# Tuning a minibinder against DNA gyrase subunit A

Target, DNA gyrase subunit A from Nocardioides (possibly a single domain): MTFGRSVNDVRNDLRNAQEYIQVIEAILVAANDAHGVLDVVLLASGQPAARRALEEQYGLTEMQATAVLDMQLGRLNAVDVAEFERHYQELVERVATLTAELAAR

Starting minibinder, 67 residues: SREEIRALERELPGLREEEAELREELEEMEADGDADPEDIEAVKEEIDEVLRDIVSVGNATIELSMQ

The site is a helical surface on which the target's Y20, V23, I24 and F84 form a largely nonpolar patch, with charged residues such as E19, R51, E62 and R75 elsewhere along the interface. The binder's second helix supplies most of the packing, while its first makes mainly polar contacts. All structures and changes in binding here come from computation, not measurement. Each candidate mutates the best design so far, called the current lead.

## 1. R16E

Is the R16E candidate predicted to be a weaker or stronger partner for the target? Far weaker, it appears.

On the binder's first helix, R16 forms a salt bridge with the target's E19, hydrogen-bonds to N16 and lies against R15. Glutamate would plausibly repel E19, but the mutant cannot be placed reliably on the target, so its contacts are unknown.

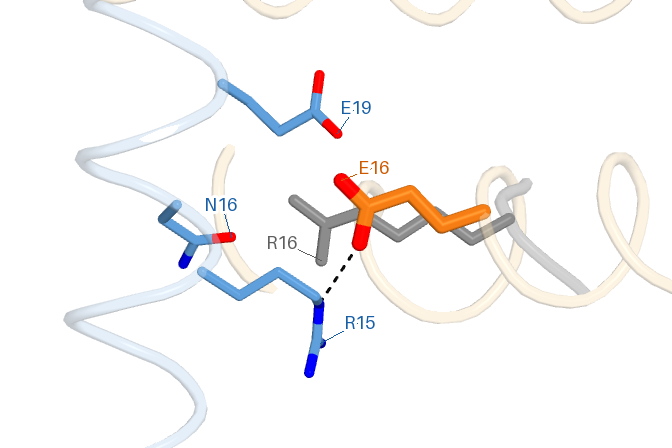
R16E, with the old side chain in gray, the new one in orange and the target's R15, N16 and E19 in blue. Dashes in these pictures mark polar contacts in a single prediction; some don't hold up in repeat predictions, and the text doesn't count them.

## 2. G58K

Rank G58K against the current lead: which is expected to bind more strongly? The candidate appears stronger, and becomes the lead.

Glycine on the second helix only grazes the target's Y20. Lysine lies along E19, Y20 and V23 and forms a salt bridge with E19, so it probably both fills space and complements a charge. Elsewhere, binder L51 and I54 gain contact with target M63, and binder V55 with D70, while binder I62 loses F84.

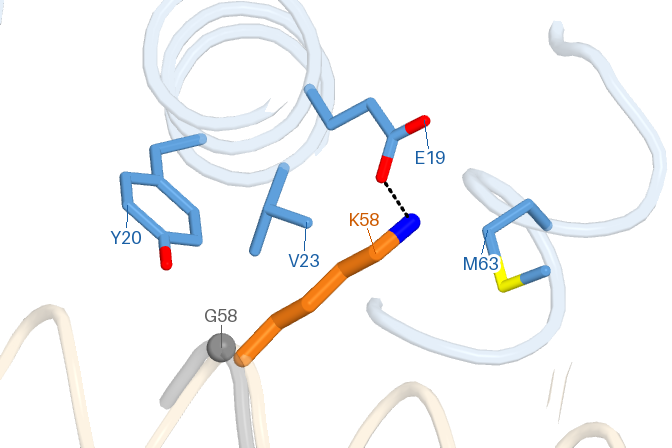
G58K beside the target's E19, Y20, V23 and M63.

## 3. T61V

Does T61V make this a better binder in the model? Yes, it does, and the mutation is kept.

Both side chains rest against the target's Y20 from the second helix. Valine has nearly the shape of threonine, with a methyl in place of the hydroxyl, which probably suits the aromatic ring better.

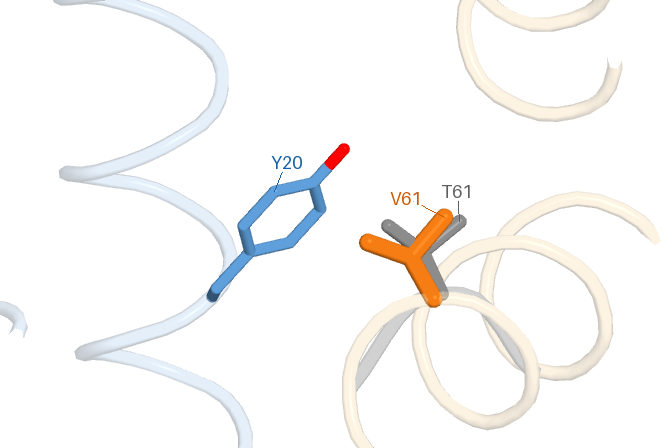
T61V beside the target's Y20.

## 4. R52H

How does R52H affect the computed favorability of binding? It is essentially unaffected, so R52 stays.

The second-helix arginine only skims the target's Q47, T66 and D70. Histidine sits against D70 and hydrogen-bonds to it, yet brings no clear benefit, perhaps because that bond merely replaces one to water.

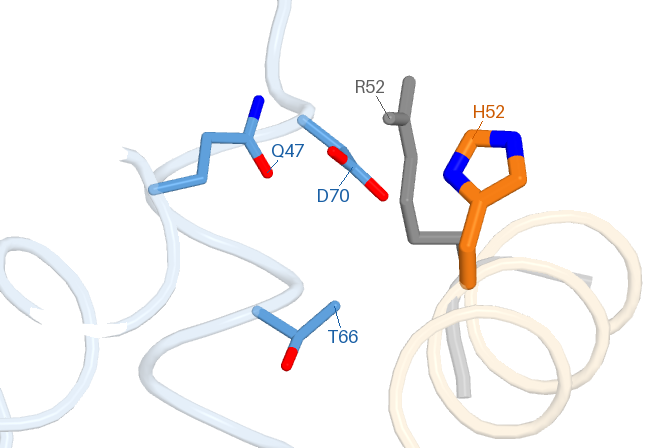
R52H with the target's Q47, T66 and D70.

## 5. L51K

Is the L51K candidate modelled as a weaker or stronger partner? Much weaker, it appears.

Leucine on the second helix packs against the target's E62 and M63. Lysine gains a salt bridge with E62 but leaves M63, as does binder I54. The salt bridges from binder R23 to target E62 and binder D48 to target R51 also disappear. These losses seem to outweigh new packing by the binder's I62, E63 and S65.

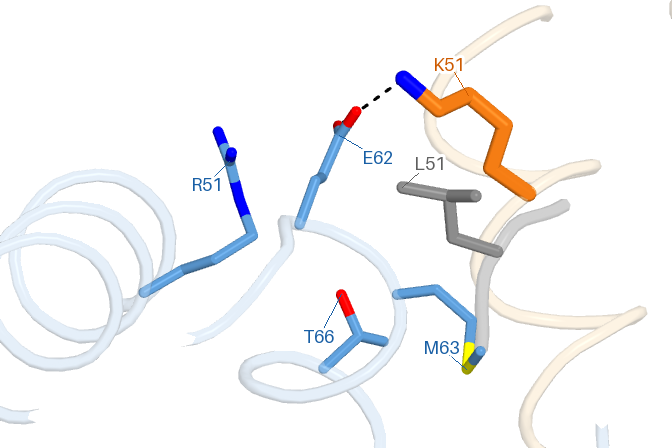
L51K with the target's R51, E62, M63 and T66.

## 6. S56A

Set S56A against the current lead: which is predicted to bind more tightly? Neither; they look equivalent, and S56 remains.

Neither side chain keeps a consistent contact with the target from this second-helix position, which probably explains the indifference.

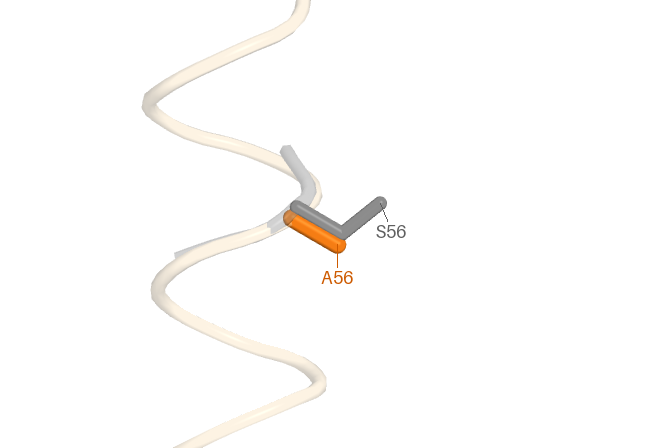
S56A, with no target residue near enough to be drawn.

## 7. V55P

Is V55P expected to make a better binder? No, a far worse one.

Valine nestles against the target's M63, T66, A67 and D70. Proline keeps all but D70, and binder I62 regains target F84, so the contacts hardly account for so large a drop. The likelier cause is strain in the second helix, since proline lacks the backbone NH needed for helical hydrogen bonding.

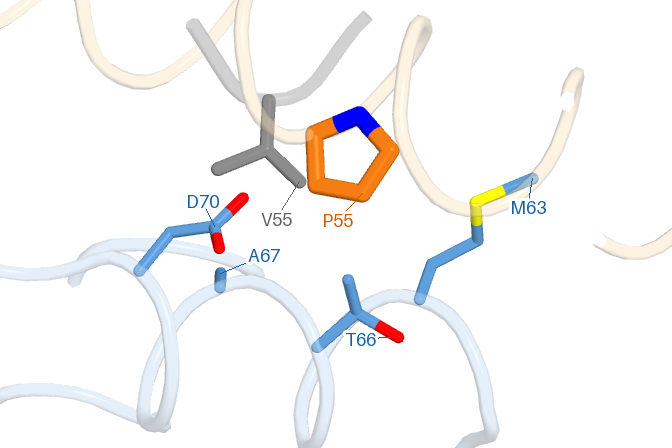
V55P with the target's M63, T66, A67 and D70.

## 8. R23Y, K58Q, E63D and S65K

How do R23Y, K58Q, E63D and S65K together affect the predicted favorability of binding? It goes down sharply, and none is kept.

Binder Y23 and Q58 make hydrogen bonds where there were salt bridges, to the target's E62 and E19 respectively. Binder D63 still pairs with target R75. Binder K65 meets target H87 but brings its positive charge near R94. Both the lost bridges and the repulsion could contribute, but their effects cannot be separated.

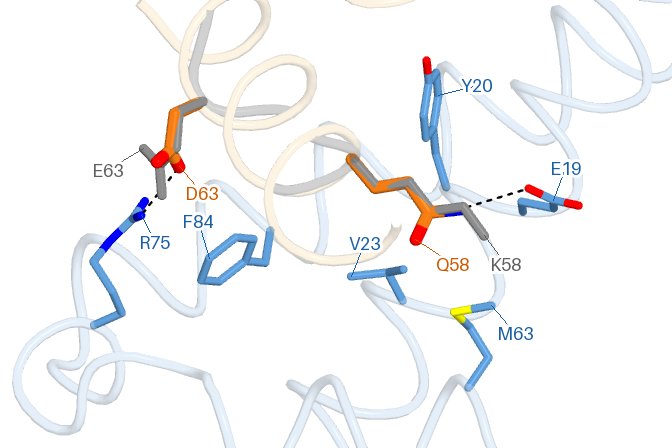
K58Q and E63D with target residues including E19, Y20, V23 and R75.

## 9. M66F

Is the M66F candidate a weaker or stronger partner by computation? Weaker, it appears.

Near the end of the second helix, methionine touches the target's E83, F84 and H87. Phenylalanine retains E83 and F84 but trades H87 for R75. A flexible chain may follow this surface better than a rigid ring.

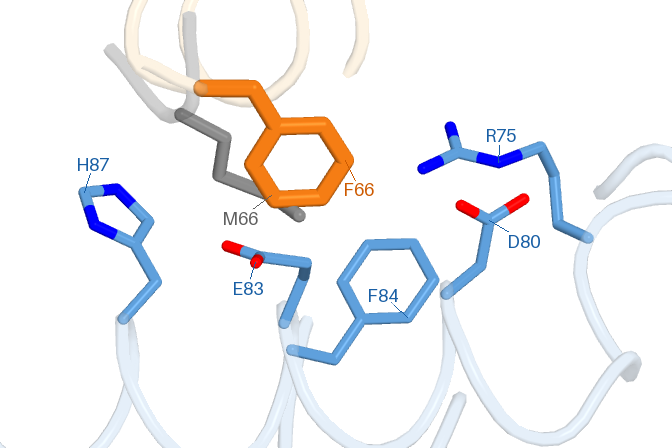
M66F with the target's R75, D80, E83, F84 and H87.

## 10. E9M, L12R, R16N and R23K

Rank the combination of E9M, L12R, R16N and R23K against the current lead: which is predicted to bind more strongly? The lead, by a wide margin.

In the lead's first helix, E9 hydrogen-bonds to target Y20, L12 brushes target N16 and Y20, and R16 and R23 pair with target E19 and E62. The candidate has no dependable modelled arrangement on the target. Losing R16 is a suspect, given R16E, but the other mutations may share the blame.

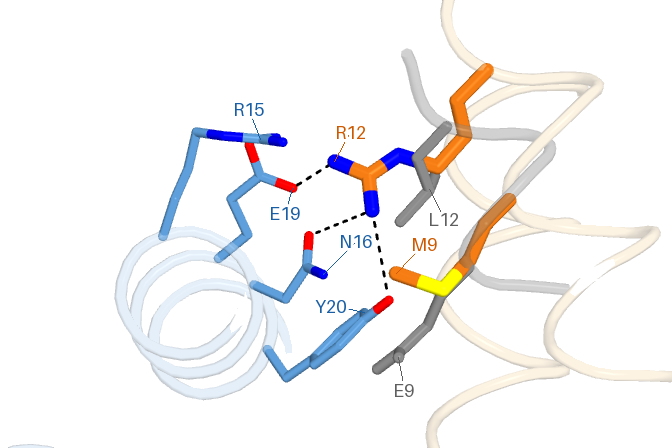
L12R and E9M with the target's R15, N16, E19 and Y20.

## 11. D34G, D48V, L51M and E63D

Do D34G, D48V, L51M and E63D make a better binder in the model? Yes, they do, and all four are carried forward.

Binder V48 lies against the target's R51, giving up aspartate's salt bridge there but also removing a negative charge near target E62. Binder M51 keeps leucine's contacts with target E62 and M63, and binder D63 keeps the bridge to R75. Loop position 34 has no lasting target contact either way. Binder R52 and I62 also gain packing against target D70 and F84. Closer packing and less repulsion may explain the gain, though no single mutation can be credited.

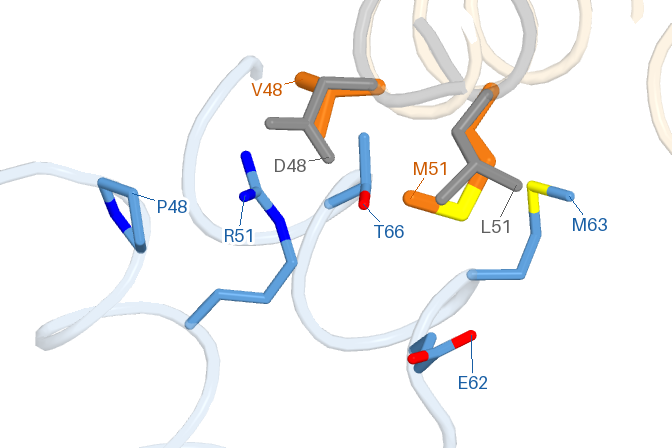
L51M and D48V with the target's P48, R51, E62, M63 and T66.

## 12. R23K

What does R23K do to the computed favorability of binding? It stays about the same, so R23 is retained.

Lysine preserves the salt bridge to the target's E62, although the binder's own E19 now sits near that acid. Either positive side chain seems to serve.

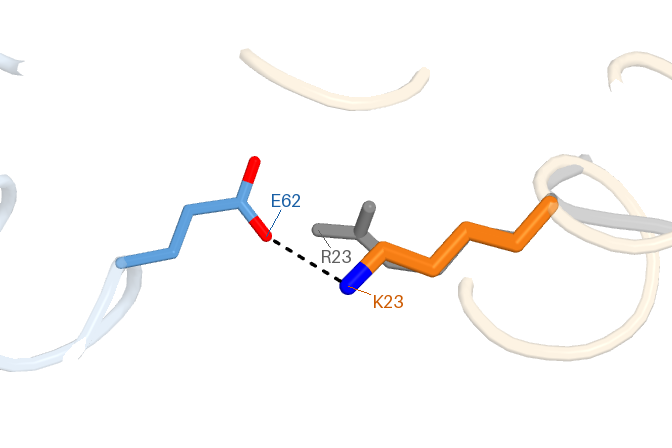
R23K beside the target's E62.

## 13. V61I

Is the V61I candidate predicted to be a weaker or stronger partner? Apparently neither, and V61 stays.

Isoleucine rests on the target's Y20 as valine does, while binder E9 stops packing against that ring. The extra carbon seems to offer no net advantage.

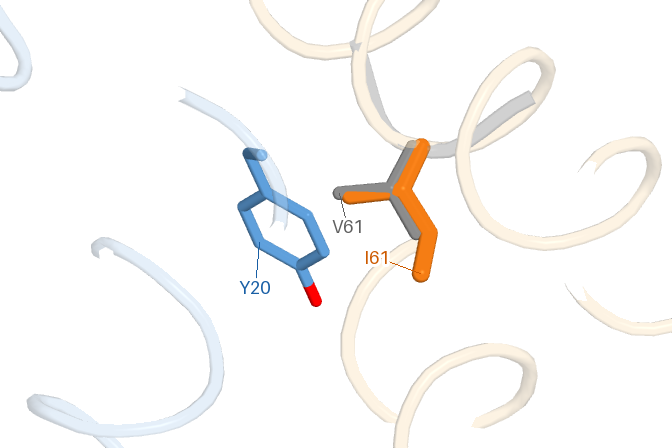
V61I beside the target's Y20.

## 14. M51K

Compare M51K with the current lead: which is expected to bind more strongly? The lead is.

Lysine forms a salt bridge with the target's E62 and still touches M63, but no longer packs against E62, and binder V48 loses target R51. As with L51K, a charge here seems to unsettle neighboring contacts more than its bridge repays.

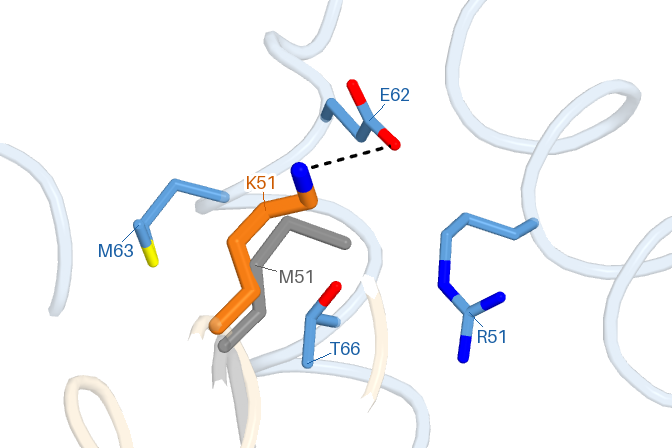
M51K with the target's R51, E62, M63 and T66.

## 15. S65V

Is S65V predicted to make a better binder? No, a worse one.

Serine, near the end of the second helix, scarcely reaches the target's H87, whereas valine packs against it. The contacts do not explain the decline.

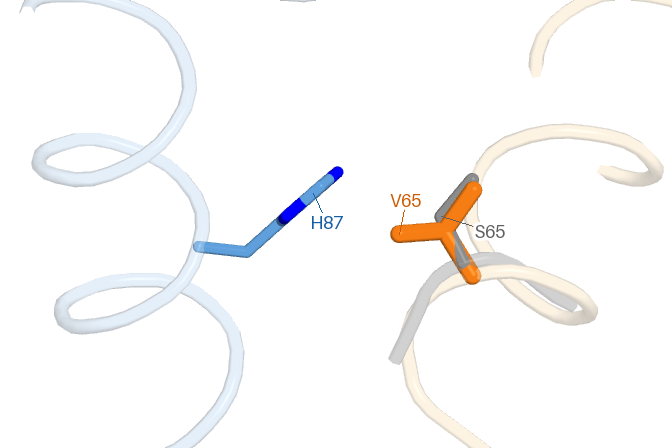
S65V beside the target's H87.

## 16. E9S

How does E9S affect the modelled favorability of binding? It goes down, so E9 stays.

Serine keeps the hydrogen bond to the target's Y20 and removes a negative charge near D13, but loses glutamate's packing against the ring. That packing may be the larger factor, even though binder L12 now contacts Y20.

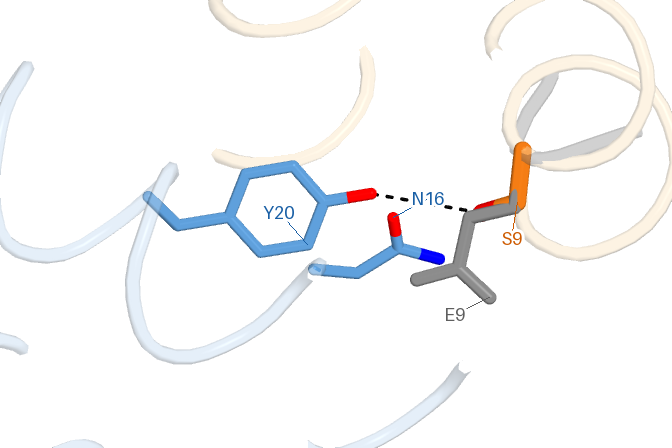
E9S with the target's N16 and Y20.

## The resulting design

The best design is candidate 11, which carries G58K, T61V, D34G, D48V, L51M and E63D and is predicted to bind far better than the starting minibinder.

Its sequence: SREEIRALERELPGLREEEAELREELEEMEADGGADPEDIEAVKEEIVEVMRDIVSVKNAVIDLSMQ

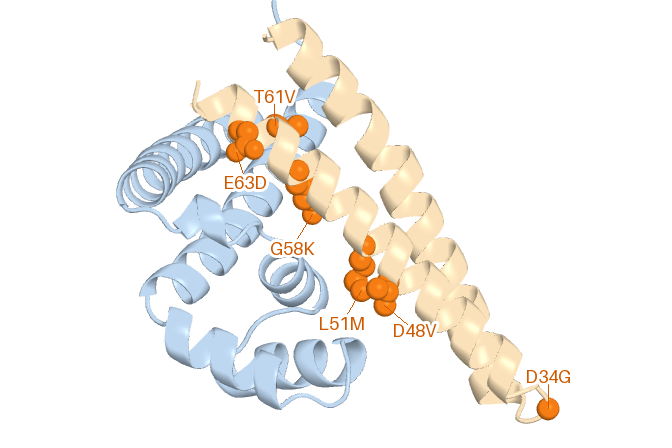
The whole final complex, with the target in pale blue, the binder in pale orange and side chains that differ from the start as orange spheres.

## What this target wants

Around the target's E19, Y20 and V23, the predictions favor a long, positive side chain at binder position 58, nonpolar valine or isoleucine at 61, and keeping R16 and E9. Near the target's E62 and M63, they favor leucine or methionine at binder position 51 and valine at 55, with arginine and lysine equivalent at 23.

Binder I62, never varied, covers the nonpolar patch, and flexible M66 reaches the target's F84 and H87. An acid at binder position 63 pairs with target R75. Binder V48 has support only as part of a combination.

The predictions argue against glutamate at binder position 16, lysine at 51, proline at 55, phenylalanine at 66, valine at 65 and serine at 9. They also caution against valuing a new salt bridge or contact without checking what is lost around it.